Nanobody mutations against a DnaB-like helicase domain

The target is a DnaB-like helicase N-terminal domain-containing protein from Gammaproteobacteria: MSASPLESMPNSLSAEQAVLGGLMLDNCRWDEVADRIVADDFYTSAHREIFSEMERLLSHGKPIDLITLAEALEQNGKLERAGGFAYLAEMSKNTPSAANICAYADIVRERAVVREMISVANEIAEAGYAQDGRGSNELLDMAC

The starting nanobody, numbered sequentially along its chain: EVQLVESGGGLVQAGGSLRLSCVASGITISNHLMAWYRQPPGNERDWVATIILSVTSYADSVKGRFTVSRDNAKNTLYLQMNSLEPEDTATYYCWDGDNEIWGQGTLVTVSS

Predicted starting complex, target first:
């Protein structure tokens, strides 16, 4: 009966920060991280913007650190959407190592998968209540 | 429904202060990237300040004069504006970067 419409979706912001900060520390870990996650797996808009810019730079062989990443985001007009230079600096400072970056990337991915499952479940529930001409087979296909 | 509603704008003399509020409904903003933008008359919307978790940042033109803050218990974003100048005249907008939504804006007019 009672809903919790204001409750946050599953996420781990500390794991997300550790992945992004870790990539700034050790660019060589890019391929391992990119095999595990995509930008849309990040919960916050700022982290999606940061990862997308890292993807653009690193996939084209351009190394990054705090300064070059911030400059690239500024040139694209996205630095504010990424949380600003102060946020990038804080994230870099709070990430002492990239040693566990793949474990953190797996956490980011796991939370994103659960969020997608919740989103699909909500769509199925809404479609069922609306009875908008979809048959039971179409609703079951959404569940898969 | 997710909404952001700004308030606190008005007419103030140069050197004065105002505090803007942005009340969020339909979402909890505590973990969101939140920002203030402003649109001076006849100009584009300019970034003013950003808050994400406990980290804040400011446009150079407002550093030291403006303070962004968030009260999670009231689900409200604030902009404290001090030492106002006529150049600060604009419509001020609250933005939730995680949901990509804007408030309706609140007009601030700073007279000389």
């Amino acid at each position: 009966m009672s809903a919790s419409p204001l409750e946050s979706m599953p996420n781990s912001l500390s794991a997300e920060q550790a992945v992004l900060g870790g990539l700034m520390l050790d660019n060589c870990r890019w391929d391992e991280v990119a095999d595990r996650i995509v930008a849309d797996d990040f919960y916050t808009s700022a982290h999606r913007e940061i990862f997308s810019e890292m993807e653009r730079l690193l996939s084209h062989g351009k190394p990054i650190d705090l300064i070059t990443l911030a400059e690239a985001l500024e040139q694209n007009g996205k630095l504010e959407r990424a949380g600003g230079f102060a946020y990038l600096a804080e994230m870099s400072k709070n990430t002492p190592s990239a040693a566990n970056i793949c474990a953190y990337a797996d956490i980011v991915r796991e939370r994103a998968v659960v969020r997608e499952m919740i989103s699909v479940a909500n769509e199925i529930a809404e479609a069922g209540y609306a009875q908008d001409g979809r048959g039971s087979n179409e609703l079951l296909d959404m569940a898969c | 429904e997710v909404q952001l509603v700004e308030s606190g704008g008005g007419l103030v003399q140069a050197g004065g202060s105002l505090r803007l509020s942005c009340v969020a409904s339909g979402i909890t903003i505590s973990n969101h990237l939140m920002a203030w933008y402003r649109q001076p008359p006849g100009n584009e919307r300019d970034w003013v300040a950003t808050i994400i978790l406990s980290v804040t940042s400011y446009a150079d033109s407002v550093k030291g004069r403006f303070t962004v803050s968030r009260d999670n218990a009231k689900n409200t974003l604030y902009l404290q504006m001090n030492s106002l100048e006529p150049e600060d005249t604009a419509t001020y907008y609250c933005w939730d970067g995680d949901n990509e939504i804007w408030g309706q804006g609140t007009l601030v007019t700073v007279s000389s």

All structures and binding effects here are computed, not measured.

1. Is the binder weaker or stronger with p.Leu33Met, which replaces a CDR1 leucine resting against the target's Arg81? Weaker than the starting design, by prediction. The variant has no reliable modelled pose, so its contacts are unknown. A flexible methionine may fill this spot less securely than leucine does. The starting design remains the best design so far.

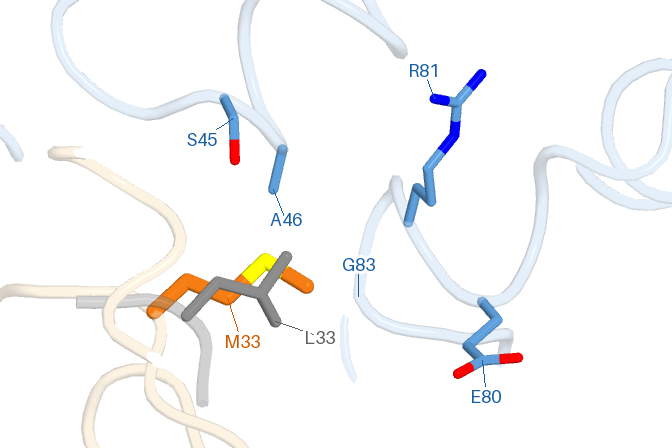
The binder's p.Leu33Met near the target's Ala46, Glu80 and Arg81, with the old side chain gray, the new one orange and target residues blue. These views use one predicted model apiece and draw its polar contacts as dashes; a bond that most other predictions lack is treated as absent in the text.

2. In CDR1, Gly26 grazes the target's Pro5, while Asp98 in CDR3 lies against the target's Thr44 and hydrogen-bonds to the Ser45 backbone. What happens to affinity with p.Gly26Ile + p.Asp98Phe? Predicted affinity falls. No dependable pose emerges. Phenylalanine's side chain cannot make aspartate's hydrogen bond, a plausible cost, but losing glycine's flexibility could also matter. Neither mutation is kept.

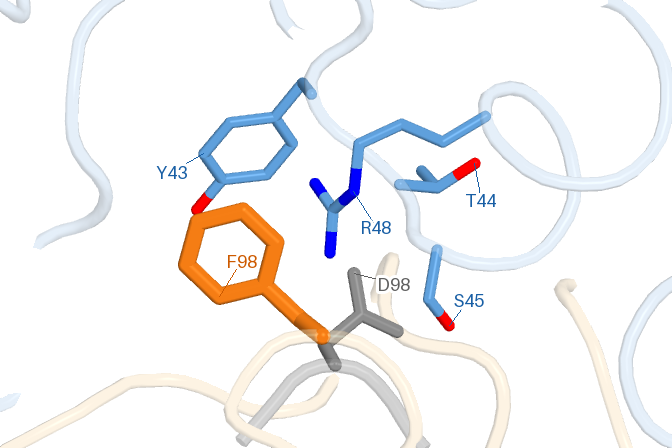
The binder's p.Asp98Phe beside the target's Tyr43, Thr44, Ser45 and Arg48.

3. Should you prioritize p.Ser57Tyr, at a CDR2 serine that lightly touches the target's Gly83 and Ala86? No, predicted binding falls, and the serine stays. The complex cannot be modelled with confidence. Glycine leaves the target's backbone exposed here, so there may be no hollow to receive a large ring.

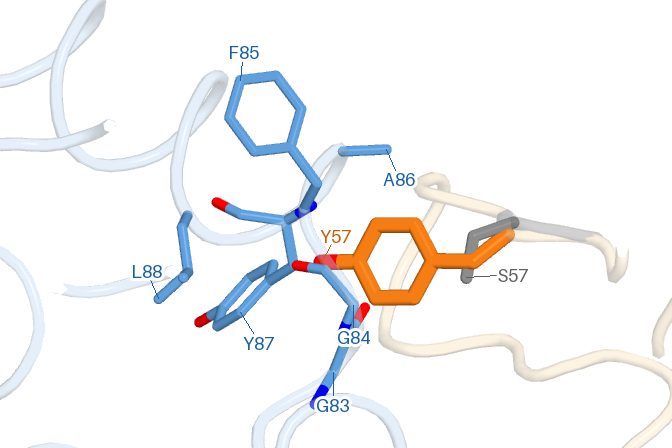
The binder's p.Ser57Tyr, laid onto the earlier design's pose, near the target's Gly83, Gly84 and Ala86.

4. In CDR1, Ile27 brushes the target's Leu6 and Leu33 rests on its Arg81. What is p.Ile27Leu + p.Leu33Phe likely to do to binding? Likely nothing, as it is predicted to be about level with the best design so far. Leu27 makes a backbone-to-backbone hydrogen bond with the target's Pro5, and Phe33 spreads over Ala46, Arg81 and Gly83. The binder's His32 and Asp98 gain hydrogen bonds to the target's Tyr43 and Thr44, respectively. Why these additions bring no gain is unclear, and the pair is set aside.

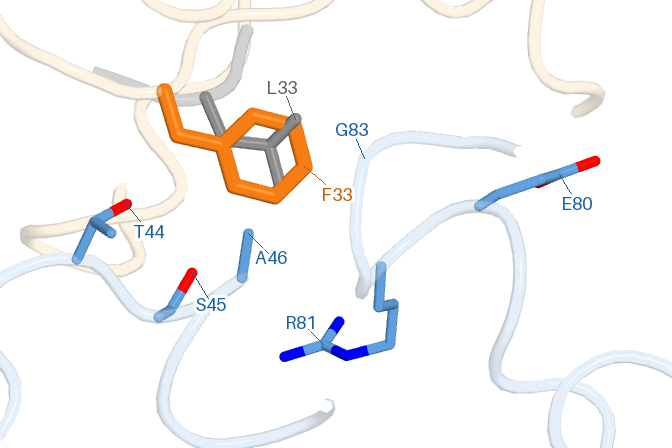
The binder's p.Leu33Phe among the target's Ala46, Arg81 and Gly83.

5. Asp98 in CDR3 meets the target's Thr44 and hydrogen-bonds to its Ser45 backbone. What would you predict for target engagement with p.Asp98Asn? Probably stronger engagement. Asn98 keeps both contacts, adds a hydrogen bond to the target's Tyr43 backbone, and bonds to Arg48 through its own backbone. The binder's His32 also settles against the target's Tyr43 and hydrogen-bonds to it. An amide can donate hydrogen bonds to backbone carbonyls, as a charged aspartate cannot, which may explain the gain. This becomes the best design so far.

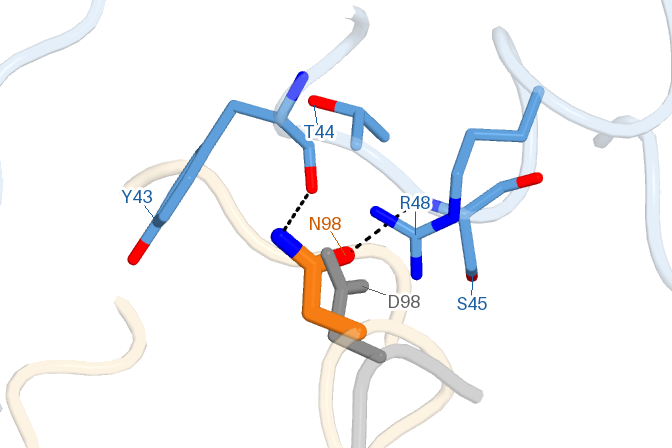
The binder's p.Asp98Asn with the target's Tyr43, Thr44, Ser45 and Arg48.

6. Leu53 in CDR2 now only skims the target's Leu13 and Gln17. Is p.Leu53Ile enhancing, neutral or detrimental for affinity? Enhancing, in the prediction. Ile53 packs against the target's Leu13, and the backbone of the binder's Asn31 gains a hydrogen bond to the target's Thr44. Branching closer to the backbone may let this nonpolar residue and the neighboring loop sit more comfortably. The mutation is carried forward.

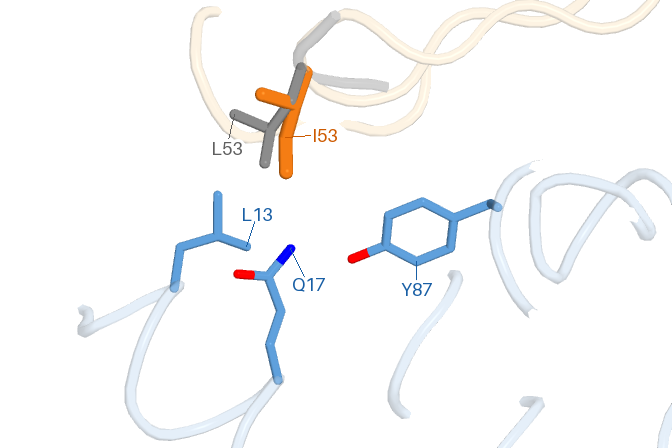
The binder's p.Leu53Ile near the target's Leu13, Gln17 and Tyr87.

7. Asn31 in CDR1 hydrogen-bonds to the target's Asn11, rests on Leu13 and bonds through its backbone to Thr44. Ser57 in CDR2 hydrogen-bonds to the target's Gly83 backbone. Is the binder weaker or stronger with p.Asn31Asp + p.Ser57Asn? It is predicted to be weaker. Asp31 keeps the Asn11 bond and leans on Tyr43, but gives up Leu13 and Thr44. Asn57 merely grazes the target's Gly83, Gly84 and Phe85. Each position loses a hydrogen bond, so either could be responsible, and both mutations are dropped.

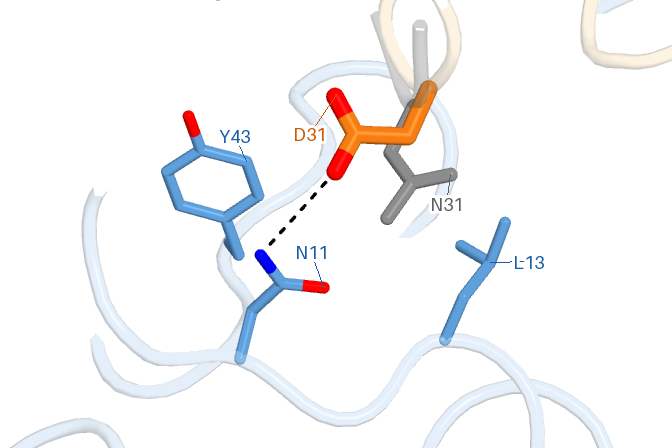
The binder's p.Asn31Asp with the target's Asn11, Leu13 and Tyr43.

8. Thr28 in CDR1 brushes the target's Leu6, Glu7 and Ser8, and Ile53 in CDR2 sits against its Leu13. What happens to affinity with p.Thr28Ser + p.Ile53Ala? Computed affinity rises. Ser28 nestles against the target's Ser8, Ala53 only just reaches Leu13, and the binder's Asn98 gains packing with the target's Ser45. Smaller side chains may allow a closer fit, although the credit cannot be divided between them. Both join the best design so far.

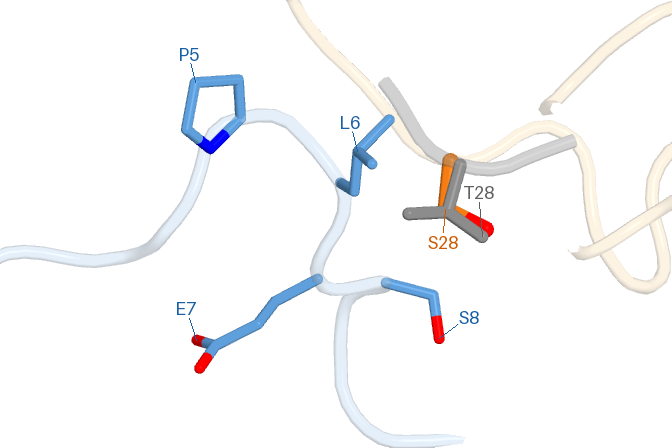
The binder's p.Thr28Ser along the target's Pro5, Leu6, Glu7 and Ser8.

9. Should you prioritize p.Asn31Arg, where the CDR1 asparagine bonds to the target's Asn11 and Thr44 and lies on its Leu13? No, predicted binding drops sharply. Arg31 retains all three contacts and adds packing with the target's Tyr43, so the contacts do not explain the loss. A long, charged side chain may be costly to confine here. Asn31 stays.

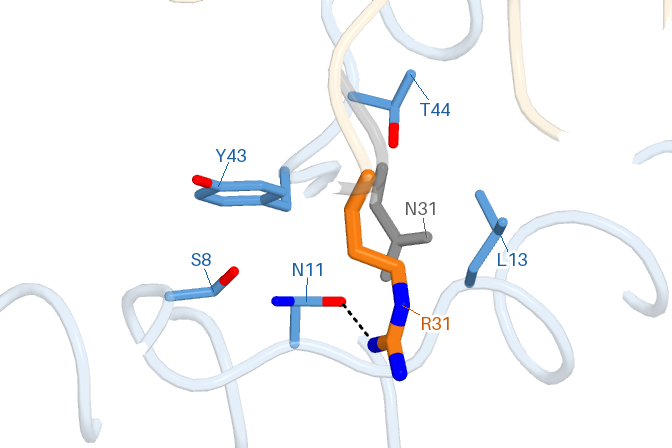
The binder's p.Asn31Arg with the target's Asn11, Leu13, Tyr43 and Thr44.

10. Ser57 in CDR2 is now in slight contact with the target's Gly83 and Gly84. What is p.Ser57Arg likely to do to binding? Likely diminish it. Arg57 forms a salt bridge with the target's Glu80 and lies against Gly84, but the binder's Leu33 loses its packing with the target's Ala46. As may be true of tyrosine and asparagine here, the extra bulk could disturb the surrounding fit. The mutation is not kept.

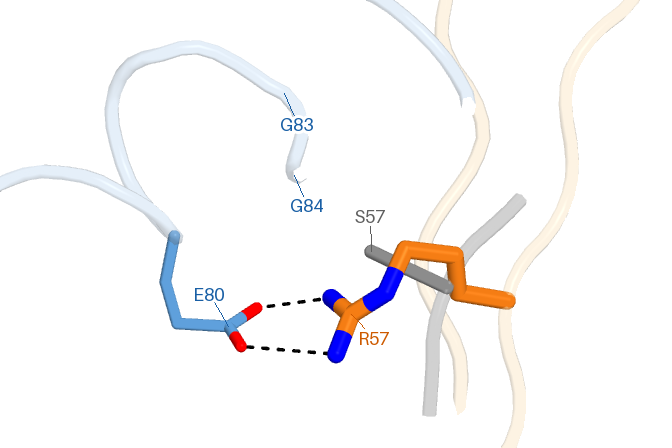
The binder's p.Ser57Arg near the target's Glu80, Gly83 and Gly84.

11. Ala53 in CDR2 lightly touches the target's Leu13. What would you predict for engagement with p.Ala53Lys? Probably much weaker engagement. No trustworthy pose is found. Leucine, isoleucine and alanine are all accommodated here, which suggests that lysine's charge and length suit the nonpolar surface of Leu13 poorly. Ala53 is retained.

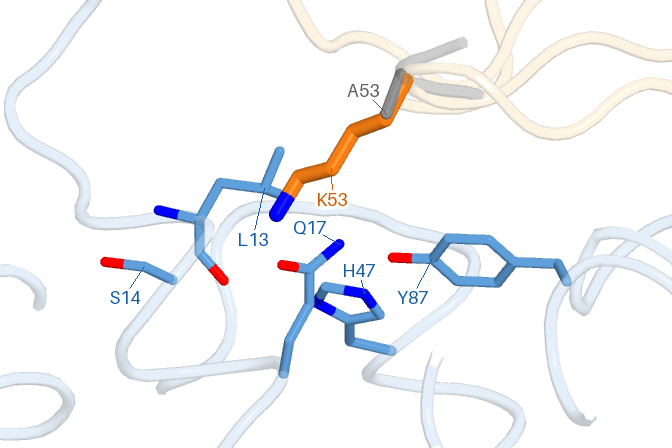
The binder's p.Ala53Lys, laid onto the earlier design's pose, near the target's Leu13, Gln17 and Tyr87.

12. Leu33 in CDR1 packs against the target's Ala46 and Arg81. Is p.Leu33Tyr enhancing, neutral or detrimental? Strongly detrimental, by prediction, and it is discarded. The binder cannot be placed with confidence. Phenylalanine is tolerated in trial 4, so ring size alone is a doubtful explanation. Tyrosine's hydroxyl may lack room or a partner, though the two trials also differ at other positions.

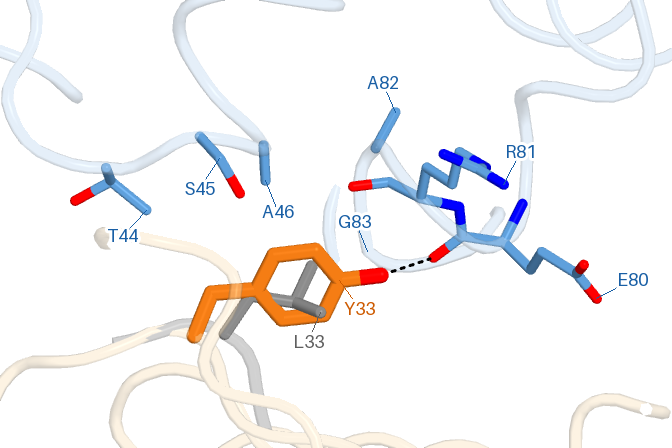
The binder's p.Leu33Tyr near the target's Ala46, Arg81 and Gly83.

13. Asn98 in CDR3 hydrogen-bonds to the target's Tyr43 and Ser45 backbones and the Ser45 side chain, and packs against Thr44 and Ser45. Is the binder weaker or stronger with p.Asn98His? Much weaker, the prediction says. His98 holds only Tyr43, by packing and a bond to its backbone. The binder's Asn31 and Ile52 both lose their contacts with the target's Thr44. The ring apparently cannot reproduce the compact amide's bonding geometry, and Asn98 stays.

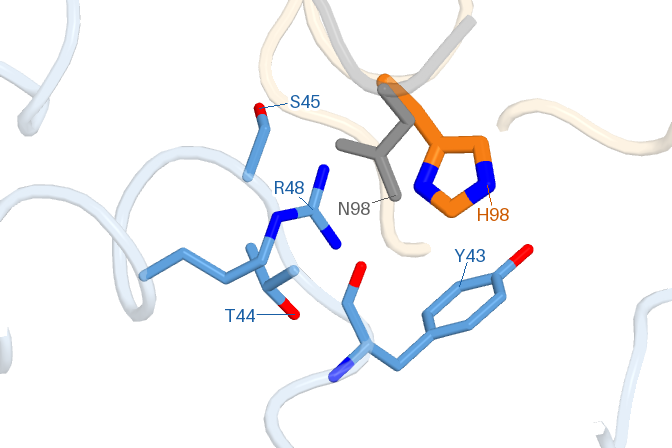
The binder's p.Asn98His beside the target's Tyr43, Thr44 and Ser45.

14. Ile52 in CDR2 rests on the target's Thr44 and Tyr87, while Asn98 in CDR3 grips the target loop from Tyr43 to Ser45. What happens to affinity with p.Ile52Val + p.Asn98Thr? Predicted affinity falls steeply, and neither mutation is adopted. The modelled pose is unreliable. Valine may be too short to span both partners, and threonine lacks the amide, but this trial cannot separate the two effects.

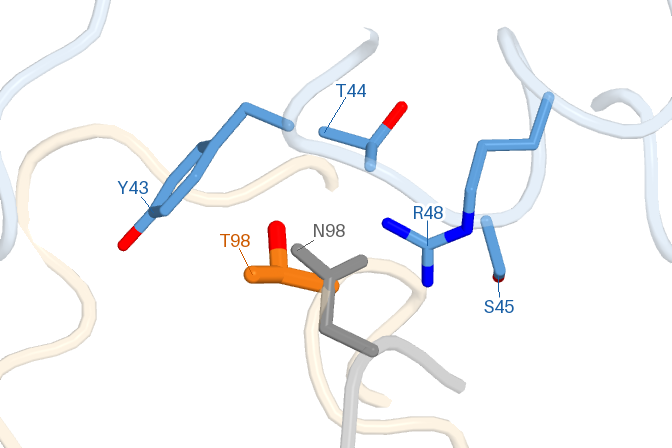
The binder's p.Asn98Thr near the target's Tyr43, Thr44 and Ser45.

15. Should you prioritize p.Ile52Phe, at the CDR2 isoleucine touching the target's Thr44 and Tyr87? No, binding is predicted to fall a long way. Phe52 keeps both partners and also reaches the target's Leu13, Ala46 and His47. However, the binder's Asn31, Leu33 and Trp95 lose contacts with the target's Thr44, Ala46 and Arg81, respectively. The ring may act as a wedge, gaining contacts at its neighbors' expense. Ile52 remains.

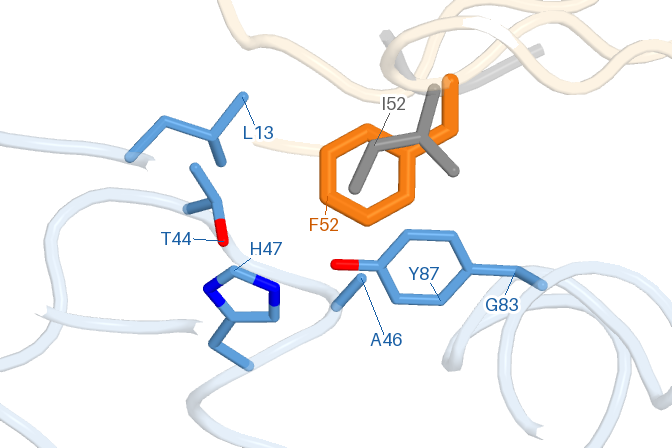
The binder's p.Ile52Phe among the target's Leu13, Thr44, Ala46, His47 and Tyr87.

16. In CDR1, Asn31 engages the target's Asn11, Leu13 and Thr44, and Leu33 lies against its Ala46 and Arg81. What is p.Asn31Met + p.Leu33Phe likely to do to binding? Likely diminish it greatly, so the pair is dropped. No convincing pose results. Methionine is poorly suited to replace the hydrogen bond to Asn11. Phe33 is tolerated in an earlier design, but it cannot be cleared of blame in this one.

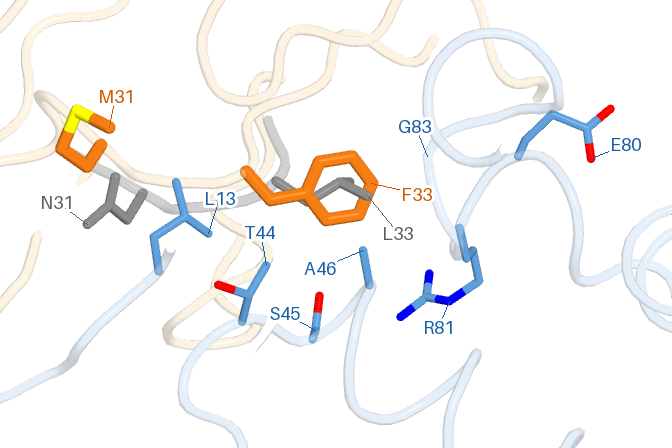
The binder's p.Asn31Met + p.Leu33Phe near the target's Leu13, Thr44, Ala46 and Arg81.

17. Thr56 in CDR2 just brushes the target's Ala86. What would you predict for engagement with p.Thr56Met? Probably no change in engagement. Met56 makes no lasting contact with the target, which suggests that this position lies at the rim of the interface and contributes little. The best design so far keeps its threonine.

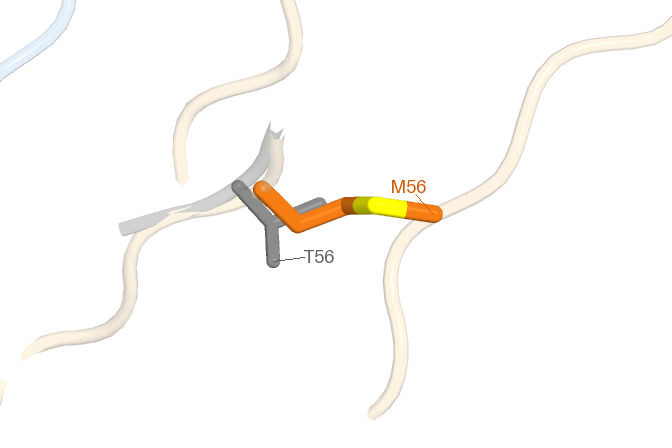
The binder's p.Thr56Met, with no target residue close enough to be drawn.

18. Ile27 in CDR1 has no persistent target contact, and Gly97 in CDR3 hydrogen-bonds through its backbone to the target's Ser45. Is p.Ile27Ser + p.Gly97Ser enhancing, neutral or detrimental? Enhancing, as computed, and both mutations are kept. Ser27 also stays clear of the target, while Ser97 bonds to Ser45 through its side chain. The binder's Ile52 and Trp95 lose packing with the target's Thr44 and Arg81, respectively. The new hydroxyl is a plausible source of the gain, but an indirect effect of Ser27 on CDR1 cannot be excluded.

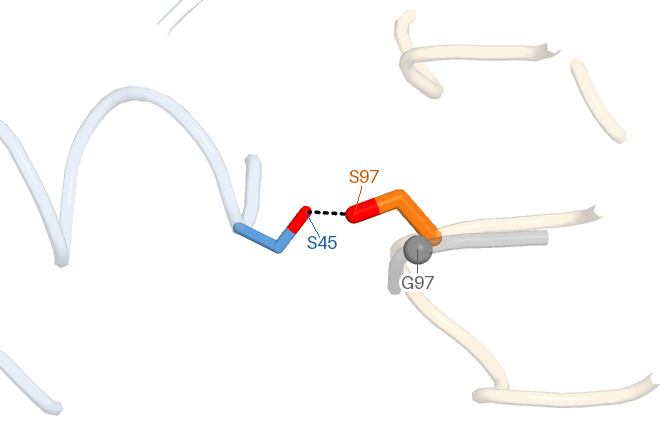
The binder's p.Gly97Ser with the target's Ser45.

The best design overall carries p.Ile27Ser + p.Thr28Ser + p.Leu53Ala + p.Gly97Ser + p.Asp98Asn. It is predicted to bind far better than the starting nanobody, with a confidently modelled interface.

Its sequence is: EVQLVESGGGLVQAGGSLRLSCVASGSSISNHLMAWYRQPPGNERDWVATIIASVTSYADSVKGRFTVSRDNAKNTLYLQMNSLEPEDTATYYCWDSNNEIWGQGTLVTVSS

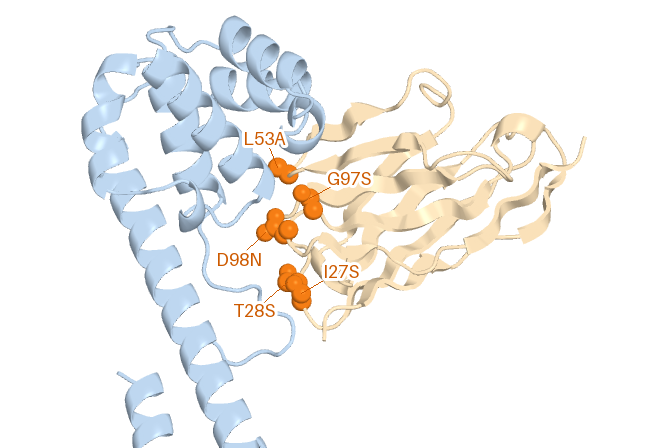
The whole final complex, with the target pale blue, the binder pale orange and the side chains that differ from the start shown as orange spheres.

The predictions favor a binder that meets the target's Tyr43 to Ser45 stretch with uncharged hydrogen-bonding groups. Asparagine at binder position 98 has the clearest support, bonding to both Tyr43 and Ser45. Beside it, the binder's Ser97 bonds to Ser45 and its His32 to Tyr43. Asparagine is also preferred at binder position 31, where it links the target's Asn11, Leu13 and Thr44.

Nonpolar side chains supply most of the remaining packing. The binder's Ile52 rests on the target's Tyr87, its Val55 on Ala86, Tyr87 and Glu90, and its framework Trp47 on Glu80, although Val55 and Trp47 are never varied. The predictions also favor keeping leucine at binder position 33, a small nonpolar residue at 53, and serines at 28 and 57. The preferences for Ser28, Ala53 and Ser97 rest on paired mutations.

The predictions argue against long charged side chains at binder positions 31, 53 and 57, rings at 52, 57 and 98, and methionine or tyrosine at 33. Extra contacts, even a salt bridge, do not reliably raise predicted affinity for this target, which appears to prefer compact side chains that leave neighboring hydrogen bonds intact.